# Exploring an antibody interface with DnaA

The target is the chromosomal replication initiator DnaA from Sphingopyxis, possibly a single domain of it: MTASPLDPRQLARDADAPLAVVRFLFAAAEDDPTLVRLIRGGALDQETVKLRRAIILVSKLHAYASLPQIGRALNRDHSSIQRSLNEAIQMLVEDASFRALCRQIVQTCARFRSAA

The starting antibody Fv, with its heavy (HC) and light (LC) chains each numbered sequentially: VH: QVQLQESGPGLVKPSETLSLTCTVSGGPLRKRTDHWGWIRQPPGKGLEWIGSISGLGFRYYNPSLKSRVTISVDTSKNQFSLKMNSMTAADTAVYYCARAGWFYDDSLGGSRASAFDYWGQGTLVTVSS VL: QSALTQPPSVSGAPGQRVAISCTGSSADIGVGYIVHWYQQLPRTAPKLLIYGASNRASGVPDRFSGSQSGTSASLVITGLQPEDEADYFCQSSHPRDNLNVFGTGTKVTVL

Modelled complex:
């Protein structure tokens, strides 16, 4: 698992999740497969929680993904995603570094919009 | 490869504030897998972790030192810094900056654990009148 | 000031086995902690030796091994060599709160 190739398309197929959401996950993880596993796992440290909240927020706002779709990408049920989304919305208002993180994730993924 | 270099004064008077800077080359400070730490070693003694700052800007401090320590980052210079107030003779030590990498351990439920894999050379700080 | 407890010194002849213990309270090596080990040669910075309880860092000979159980960890050097004479430190890292505690250090002497 730790040596898996970095392949967002394969993860999206395996998880039955939108490719756009999985690309936000990989952007948040800086394409590090160990960090992808940490984010999709049970870690509750404040850094991992902040990354999850950012992925959830940008997936809702920029990919229009449903809570179950985001949940499959992050290996979480939809009620957990709803709670994290509520927290992320509050962080967006209150925390400038969280706003910057969300912008960076979206900007990193903008490269997949060729010629559109 | 990552390289770290401490800079700052070698002599500090009692009750004054220590300021040290670590300049990092070979990699950015804001990598989300990385923590950047300060560790000290009094002459002939052991190591004491002072604190760390993460690539996401989270600060972690040794509880015994927390009231007088501040760690900060200057991303434009790729530097992170230590301020330590109210220095005494007991604070005389070699001060190291270091990078902590991390690994995933599935038995801990997917956990981040810090191991300091790159160290600066260290700089001696003497607290004396 | 929290510190993990290590013996102040151990010694052995070349070829022998030495072991260094690292112990602490559950607050310092509590549930979910991970222990790492460092070698410090004279007048140099520490060097990561073992991480994640038992993984050797790059370039570390297989005569070095680590283990962890309960509130204790151990570093074992088999086939002791003269170049192994150094100070050795353990360090715990608690994954959830990212707090770090170093051990008191052990001087290994090769006779």
């Amino acid at each position: 698992m730790t040596a898996s190739p970095l392949d967002p398309r394969q993860l999206a197929r395996d998880a039955d999740a939108p490719l756009a959401v999985v690309r936000f996950l990989f952007a948040a993880a800086e394409d590090d497969p160990t960090l992808v596993r940490l984010i999709r796992g049970g870690a509750l440290d404040q850094e991992t929680v902040k990354l999850r909240r950012a992925i959830i927020l940008v997936s809702k706002l920029h990919a229009y993904a449903s809570l179950p779709q985001i949940g499959r990408a992050l290996n979480r049920d939809h009620s957990s995603i709803q709670r994290s989304l509520n927290e992320a919305i509050q962080m967006l208002v209150e925390d400038a570094s969280f706003r910057a993180l969300c912008r960076q994730i979206v900007q990193t993924c903008a490269r997949f919009r060729s010629a559109a | 490869q990552v390289q770290l270099q401490e800079s700052g004064p070698g002599l500090v008077k009692p009750s004054e504030t220590l300021s040290l800077t670590c300049t990092v080359s070979g990699g950015p400070l804001r990598k989300r897998t990385d923590h950047w730490g300060w560790i000290r070693q009094p002459p002939g003694k052991g190591l004491e972790w002072i604190g760390s700052i993460s690539g996401l800007g989270f600060r972690y401090y040794n509880p015994s030192l927390k009231s007088r320590v501040t760690i900060s980052v200057d991303t434009s210079k790729n530097q992170f810094s230590l301020k330590m107030n109210s220095m005494t003779a007991a604070d005389t030590a070699v001060y190291y900056c270091a990078r902590a990498g991390w690994f995933y351990d599935d038995s801990l439920g997917g956990s981040r654990a810090s191991a300091f894999d790159y160290w600066g050379q260290g700089t001696l700080v003497t607290v004396s009148s | 000031q929290s510190a993990l407890t290590q013996p102040p010194s151990v010694s052995g002849a070349p070829g022998q086995r030495v072991a260094i213990s690292c112990t602490g309270s559950s607050a310092d090596i509590g549930v979910g902690y991970i222990v790492h080990w460092y070698q410090q040669l004279p007048r140099t910075a520490p060097k990561l030796l073992i991480y994640g309880a038992s993984n050797r860092a790059s370039g570390v000979p297989d005569r070095f091994s680590g283990s962890q159980s309960g509130t204790s960890a151990s570093l074992v050097i088999t086939g002791l060599q003269p170049e192994d004479e150094a100070d050795y430190f353990c360090q715990s890292s608690h994954p959830r709160d990212n707090l770090n505690v170093f051990g008191t250090g052990t001087k290994v002497t090769v006779l």

All structures and binding effects described here are predicted by computer rather than measured in a laboratory.

## 1. What happens with HC Tyr60 to Ala and HC Gly110 to Arg?

The predicted effect is strongly negative, so the starting design remains the template, the best so far and the base for further substitutions. Ala60 cannot make tyrosine's hydrogen bond to target Glu47, and Arg110 only grazes target Ala43. New contacts elsewhere, including a salt bridge from HC Lys31 to target Asp32, apparently fail to compensate.

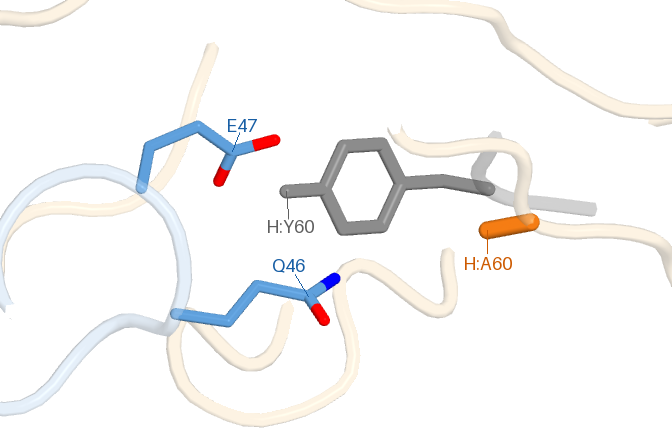
HC Tyr60 to Ala beside target Gln46 and Glu47, with the old side chain gray, the new one orange and target residues blue. Only one of the repeated predictions is pictured each time, with dashes for its possible hydrogen bonds; the text goes by what most predictions agree on, which may be fewer bonds.

## 2. How do HC Ser54 to Lys and HC Tyr60 to Leu fare?

They are predicted to diminish binding sharply. Both original hydroxyls hydrogen-bond to target Glu47, so removing them may undermine that site. The variant has no reliable modelled placement, leaving its contacts unknown.

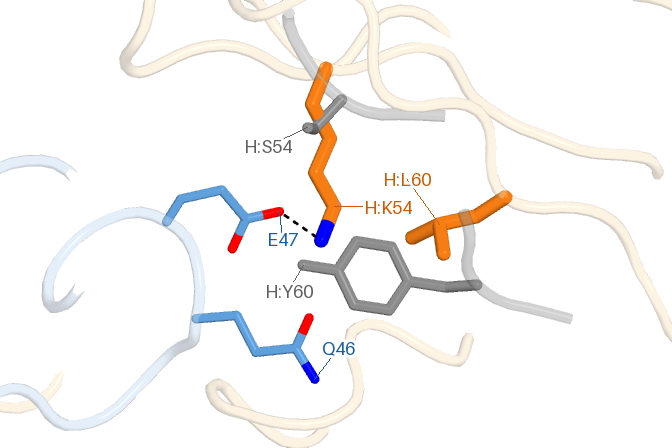
HC Ser54 to Lys and HC Tyr60 to Leu near target Gln46 and Glu47.

## 3. What about HC Phe58 to His with LC Arg96 to Leu?

This pair underperforms badly in silico. In the template, Phe58 lies against target Gln46, Glu47 and Lys50, while Arg96 rests on target Leu44. The smaller, more polar histidine may cover that surface poorly, but the complex is too uncertain to tell.

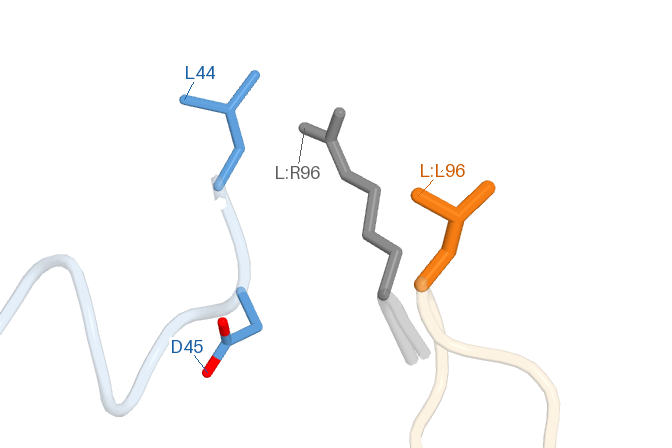
LC Arg96 to Leu, overlaid on the template's pose, near target Leu44 and Asp45.

## 4. What follows from HC Arg32 to Ile and LC Arg96 to His?

These substitutions are expected to hurt greatly. Arg32 forms a salt bridge with target Glu30 and hydrogen-bonds to target Gln104 and the backbone of Ala27 and Ala28. Isoleucine offers only packing, and neighbouring HC Thr33 loses its contacts. Since His96 still meets target Leu44, the lost polar network is the likelier cause.

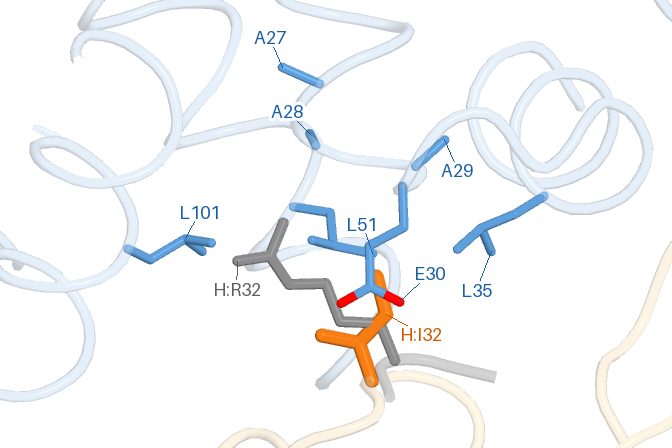
HC Arg32 to Ile among target Ala27, Ala28, Glu30, Leu35 and Leu51.

## 5. What do HC Thr33 to Asn and HC Trp102 to Ile do?

They are predicted to boost binding, and the variant becomes the template. Asn33 trades threonine's packing against target Asp32 and Leu35 for a hydrogen bond to that aspartate. Ile102 only skims target Leu35 and Leu38, where tryptophan nestles, while HC Arg112 gains contact with target Leu38 and a salt bridge to target Asp45. The smaller residue may give Arg112 room, though neither substitution is tested alone.

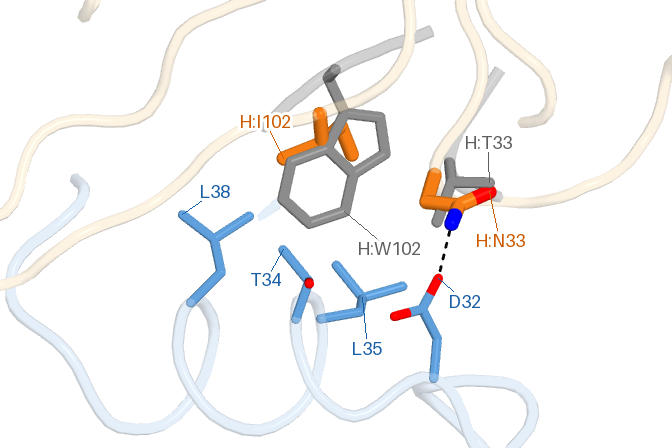
HC Thr33 to Asn and HC Trp102 to Ile by target Asp32, Thr34, Leu35 and Leu38.

## 6. How does HC Tyr60 to Ile combine with HC Arg112 to Ser?

The predicted effect is heavily negative, and the round 5 template stays. Tyr60 hydrogen-bonds to target Glu47, and Arg112 forms salt bridges with target Asp45 and Glu47. No dependable pose emerges, but this acidic patch plausibly loses important partners.

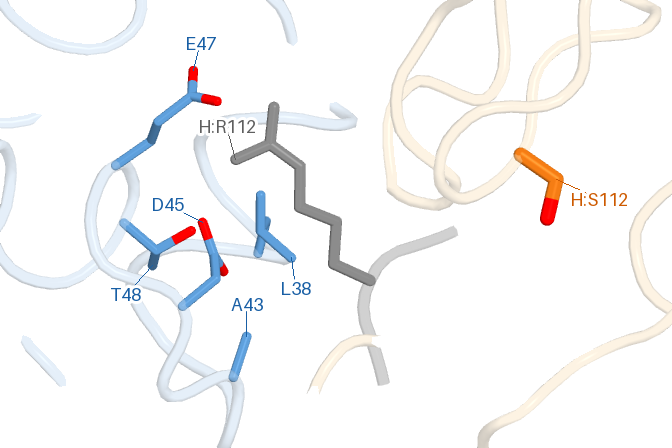
HC Arg112 to Ser, overlaid on the template's pose, near target Leu38, Asp45 and Glu47.

## 7. What comes of HC Tyr104 to Pro and HC Arg112 to Ile?

The variant underperforms by a wide margin in silico. Tyr104 lies along target Arg37 and Leu38 and hydrogen-bonds to the backbone of target Gly42, whereas proline meets only target Thr34. Uncharged Ile112 forfeits the salt bridges. Either loss could matter, and proline may also constrain the loop.

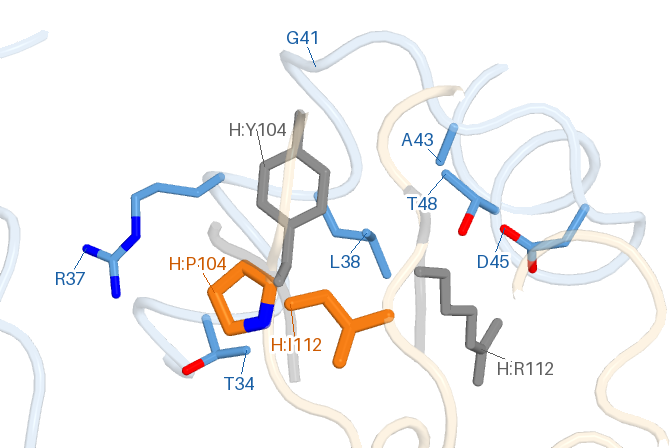
HC Tyr104 to Pro and HC Arg112 to Ile around target Thr34, Arg37, Leu38 and Asp45.

## 8. What is the effect of HC Arg32 to Glu and HC Arg112 to Tyr?

Binding is predicted to diminish steeply. Both arginines pair with target acids, and glutamate could repel target Glu30. That reading rests on the template, because the variant cannot be placed with confidence.

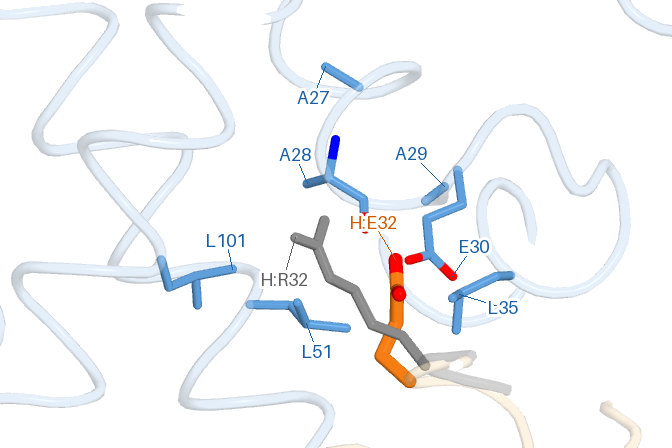
HC Arg32 to Glu, overlaid on the template's pose, near target Ala27, Ala28 and Glu30.

## 9. How do HC Phe58 to Leu and HC Gly110 to His perform?

They are expected to hurt, though less severely than the earlier setbacks. Leu58 keeps target Gln46 and Glu47 but loses Lys50, suggesting that the ring's reach is useful. His110 settles against target Gly42, which glycine only brushes, while HC Ser54 loses its hydrogen bond to target Glu47.

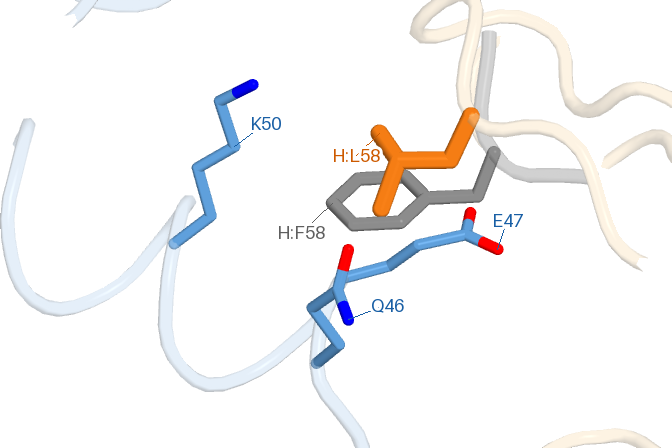
HC Phe58 to Leu facing target Gln46, Glu47 and Lys50.

## 10. What happens with LC Arg96 to Asn and LC Asn98 to Ser?

The predicted effect is about neutral, so the template is kept. Position 96 only brushes target Leu44, Asp45 and Gln46 before and after, and Ser98 gives up faint contact with target Asp45 and Glu47. HC Tyr60 gains a hydrogen bond to target Gln46. These LC positions seem peripheral enough to accept small polar residues.

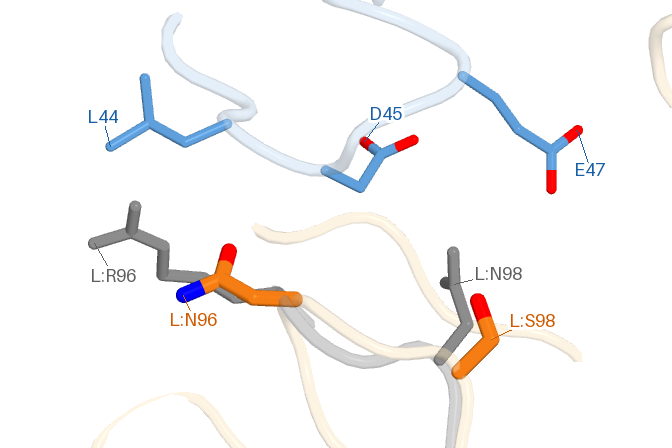
LC Arg96 to Asn and LC Asn98 to Ser near target Leu44, Asp45 and Glu47.

## 11. What about HC Arg32 to Ser with HC Asn33 to Leu?

In silico, the pair underperforms severely. Ser32 hydrogen-bonds to target Glu30 but lacks arginine's charge and reach. Leu33 exchanges the hydrogen bond to target Asp32 for packing against target Leu35, Glu47 and Leu51. Nonpolar contact appears to be a poor replacement for this loop's polar bonds.

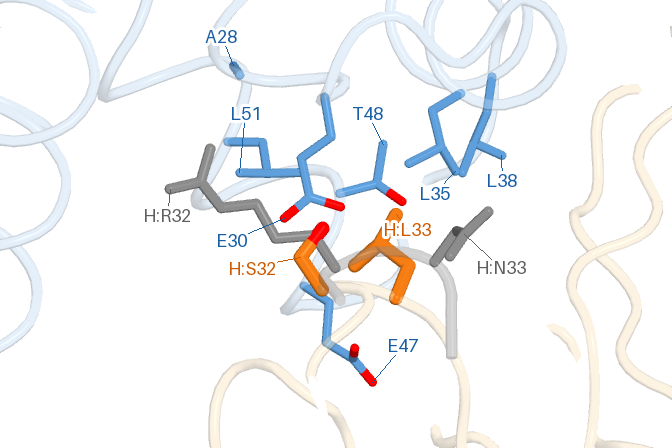
HC Arg32 to Ser and HC Asn33 to Leu among target Glu30, Leu35, Glu47 and Leu51.

## 12. What do LC Pro95 to Ile and LC Arg96 to Trp do?

They are expected to hurt substantially. Ile95, like proline, hardly reaches target Asp45, while Trp96 sits more firmly against target Leu44 than arginine does. The local contacts do not explain the drop, but the antibody shifts on the target, perhaps because of the added bulk.

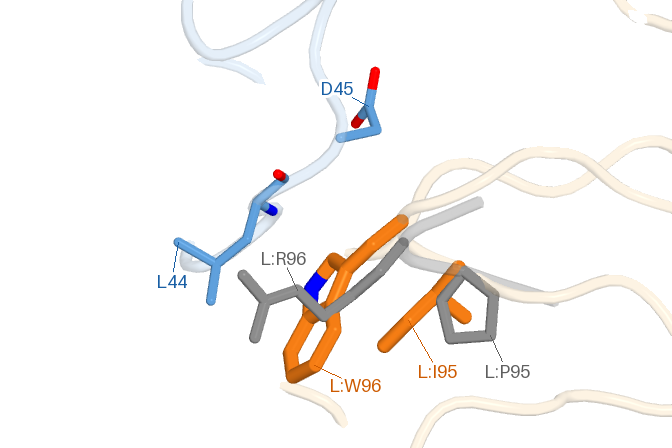
LC Pro95 to Ile and LC Arg96 to Trp beside target Leu44 and Asp45.

## 13. How do HC His35 to Leu and HC Ile102 to Tyr fare?

Their predicted effect is strongly negative. Leu35 loses histidine's hydrogen bond and packing with target Glu47, and Tyr102 retains only a glancing contact with target Thr34. Losing a Glu47 partner is a plausible cause, although tyrosine may contribute.

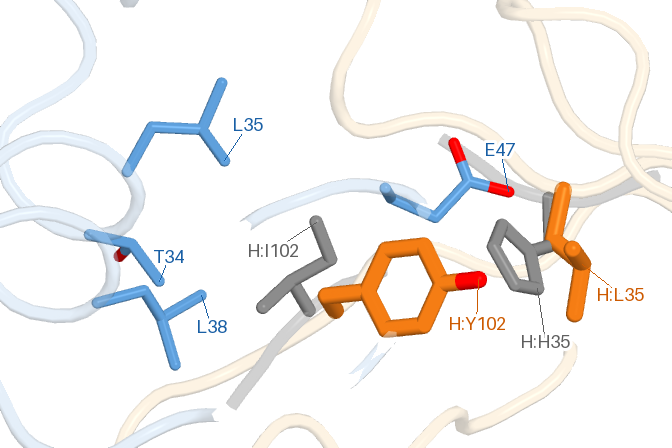
HC His35 to Leu and HC Ile102 to Tyr near target Thr34, Leu35, Leu38 and Glu47.

## 14. What follows from HC Arg32 to His and HC Tyr60 to Phe?

This round is predicted to diminish binding greatly. Histidine is shorter than arginine and mostly neutral, so it probably pairs poorly with target Glu30, and phenylalanine lacks the hydroxyl that bonds to target Glu47. The modelled complex is too doubtful to confirm either idea.

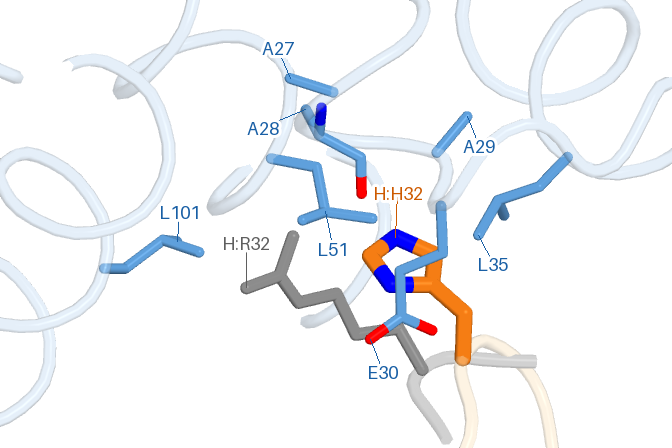
HC Arg32 to His, overlaid on the template's pose, near target Ala27, Ala28 and Glu30.

## 15. What comes of HC Asn33 to Arg and HC Ala113 to Gly?

The variant outperforms the template in silico and replaces it. Where asparagine hydrogen-bonds to target Asp32, Arg33 forms a salt bridge, also hydrogen-bonding to target Thr34 and lying against target Leu35. HC His35 and Arg112 lose packing with target Glu47 but keep their polar bonds to it. Position 113 has no lasting contact either way, so Arg33 is the likelier contributor, though glycine could act through loop flexibility.

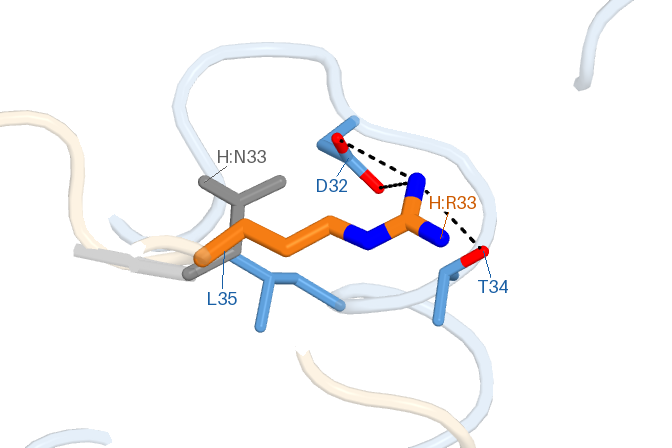
HC Asn33 to Arg beside target Asp32, Thr34 and Leu35.

## 16. How does HC Asp106 to Glu combine with LC Pro95 to Asn?

Predicted binding is essentially unchanged, and the template stands. The longer Glu106 makes a salt bridge with target Arg37, whereas aspartate has no stable contact, and HC Tyr104 gains packing against target Gly41. Position 95 still only grazes target Asp45. The new bridge may merely repay the cost of shedding water from its charges.

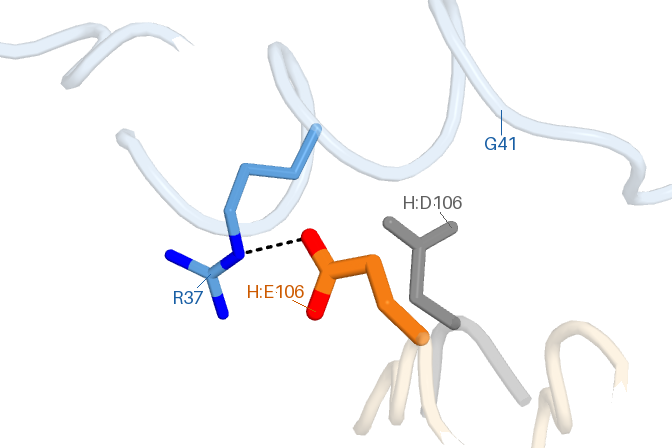
HC Asp106 to Glu near target Arg37 and Gly41.

## What does this target want from a binder?

The best design overall comes from round 15: VH: QVQLQESGPGLVKPSETLSLTCTVSGGPLRKRRDHWGWIRQPPGKGLEWIGSISGLGFRYYNPSLKSRVTISVDTSKNQFSLKMNSMTAADTAVYYCARAGIFYDDSLGGSRGSAFDYWGQGTLVTVSS VL: QSALTQPPSVSGAPGQRVAISCTGSSADIGVGYIVHWYQQLPRTAPKLLIYGASNRASGVPDRFSGSQSGTSASLVITGLQPEDEADYFCQSSHPRDNLNVFGTGTKVTVL

It carries HC Thr33 to Arg, HC Trp102 to Ile and HC Ala113 to Gly, and outperforms the start in silico with a confidently modelled interface.

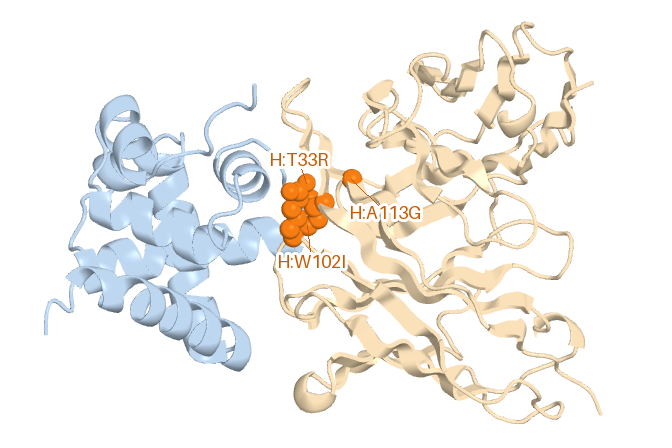
The final complex, with the target pale blue, the binder pale orange and side chains that differ from the start as orange spheres.

The predictions favor long, positive side chains facing the target's acids: HC Arg32 at Glu30, HC Arg33 at Asp32, and HC Arg112 at Asp45 and Glu47. They also favor hydrogen-bond donors around target Glu47, supplied by HC His35 and Tyr60. Broad nonpolar or aromatic surfaces complete the fit, with HC Leu56 against target Leu51, HC Phe58 reaching target Lys50, and HC Tyr104 along target Arg37 and Leu38. HC position 102 needs no large ring, and the LC edge tolerates small polar residues.

Because substitutions come in pairs, individual roles remain inferences. The predictions nevertheless argue against replacing HC Arg32 or Arg112, stripping donors from around target Glu47, or placing bulky hydrophobic residues together at LC positions 95 and 96.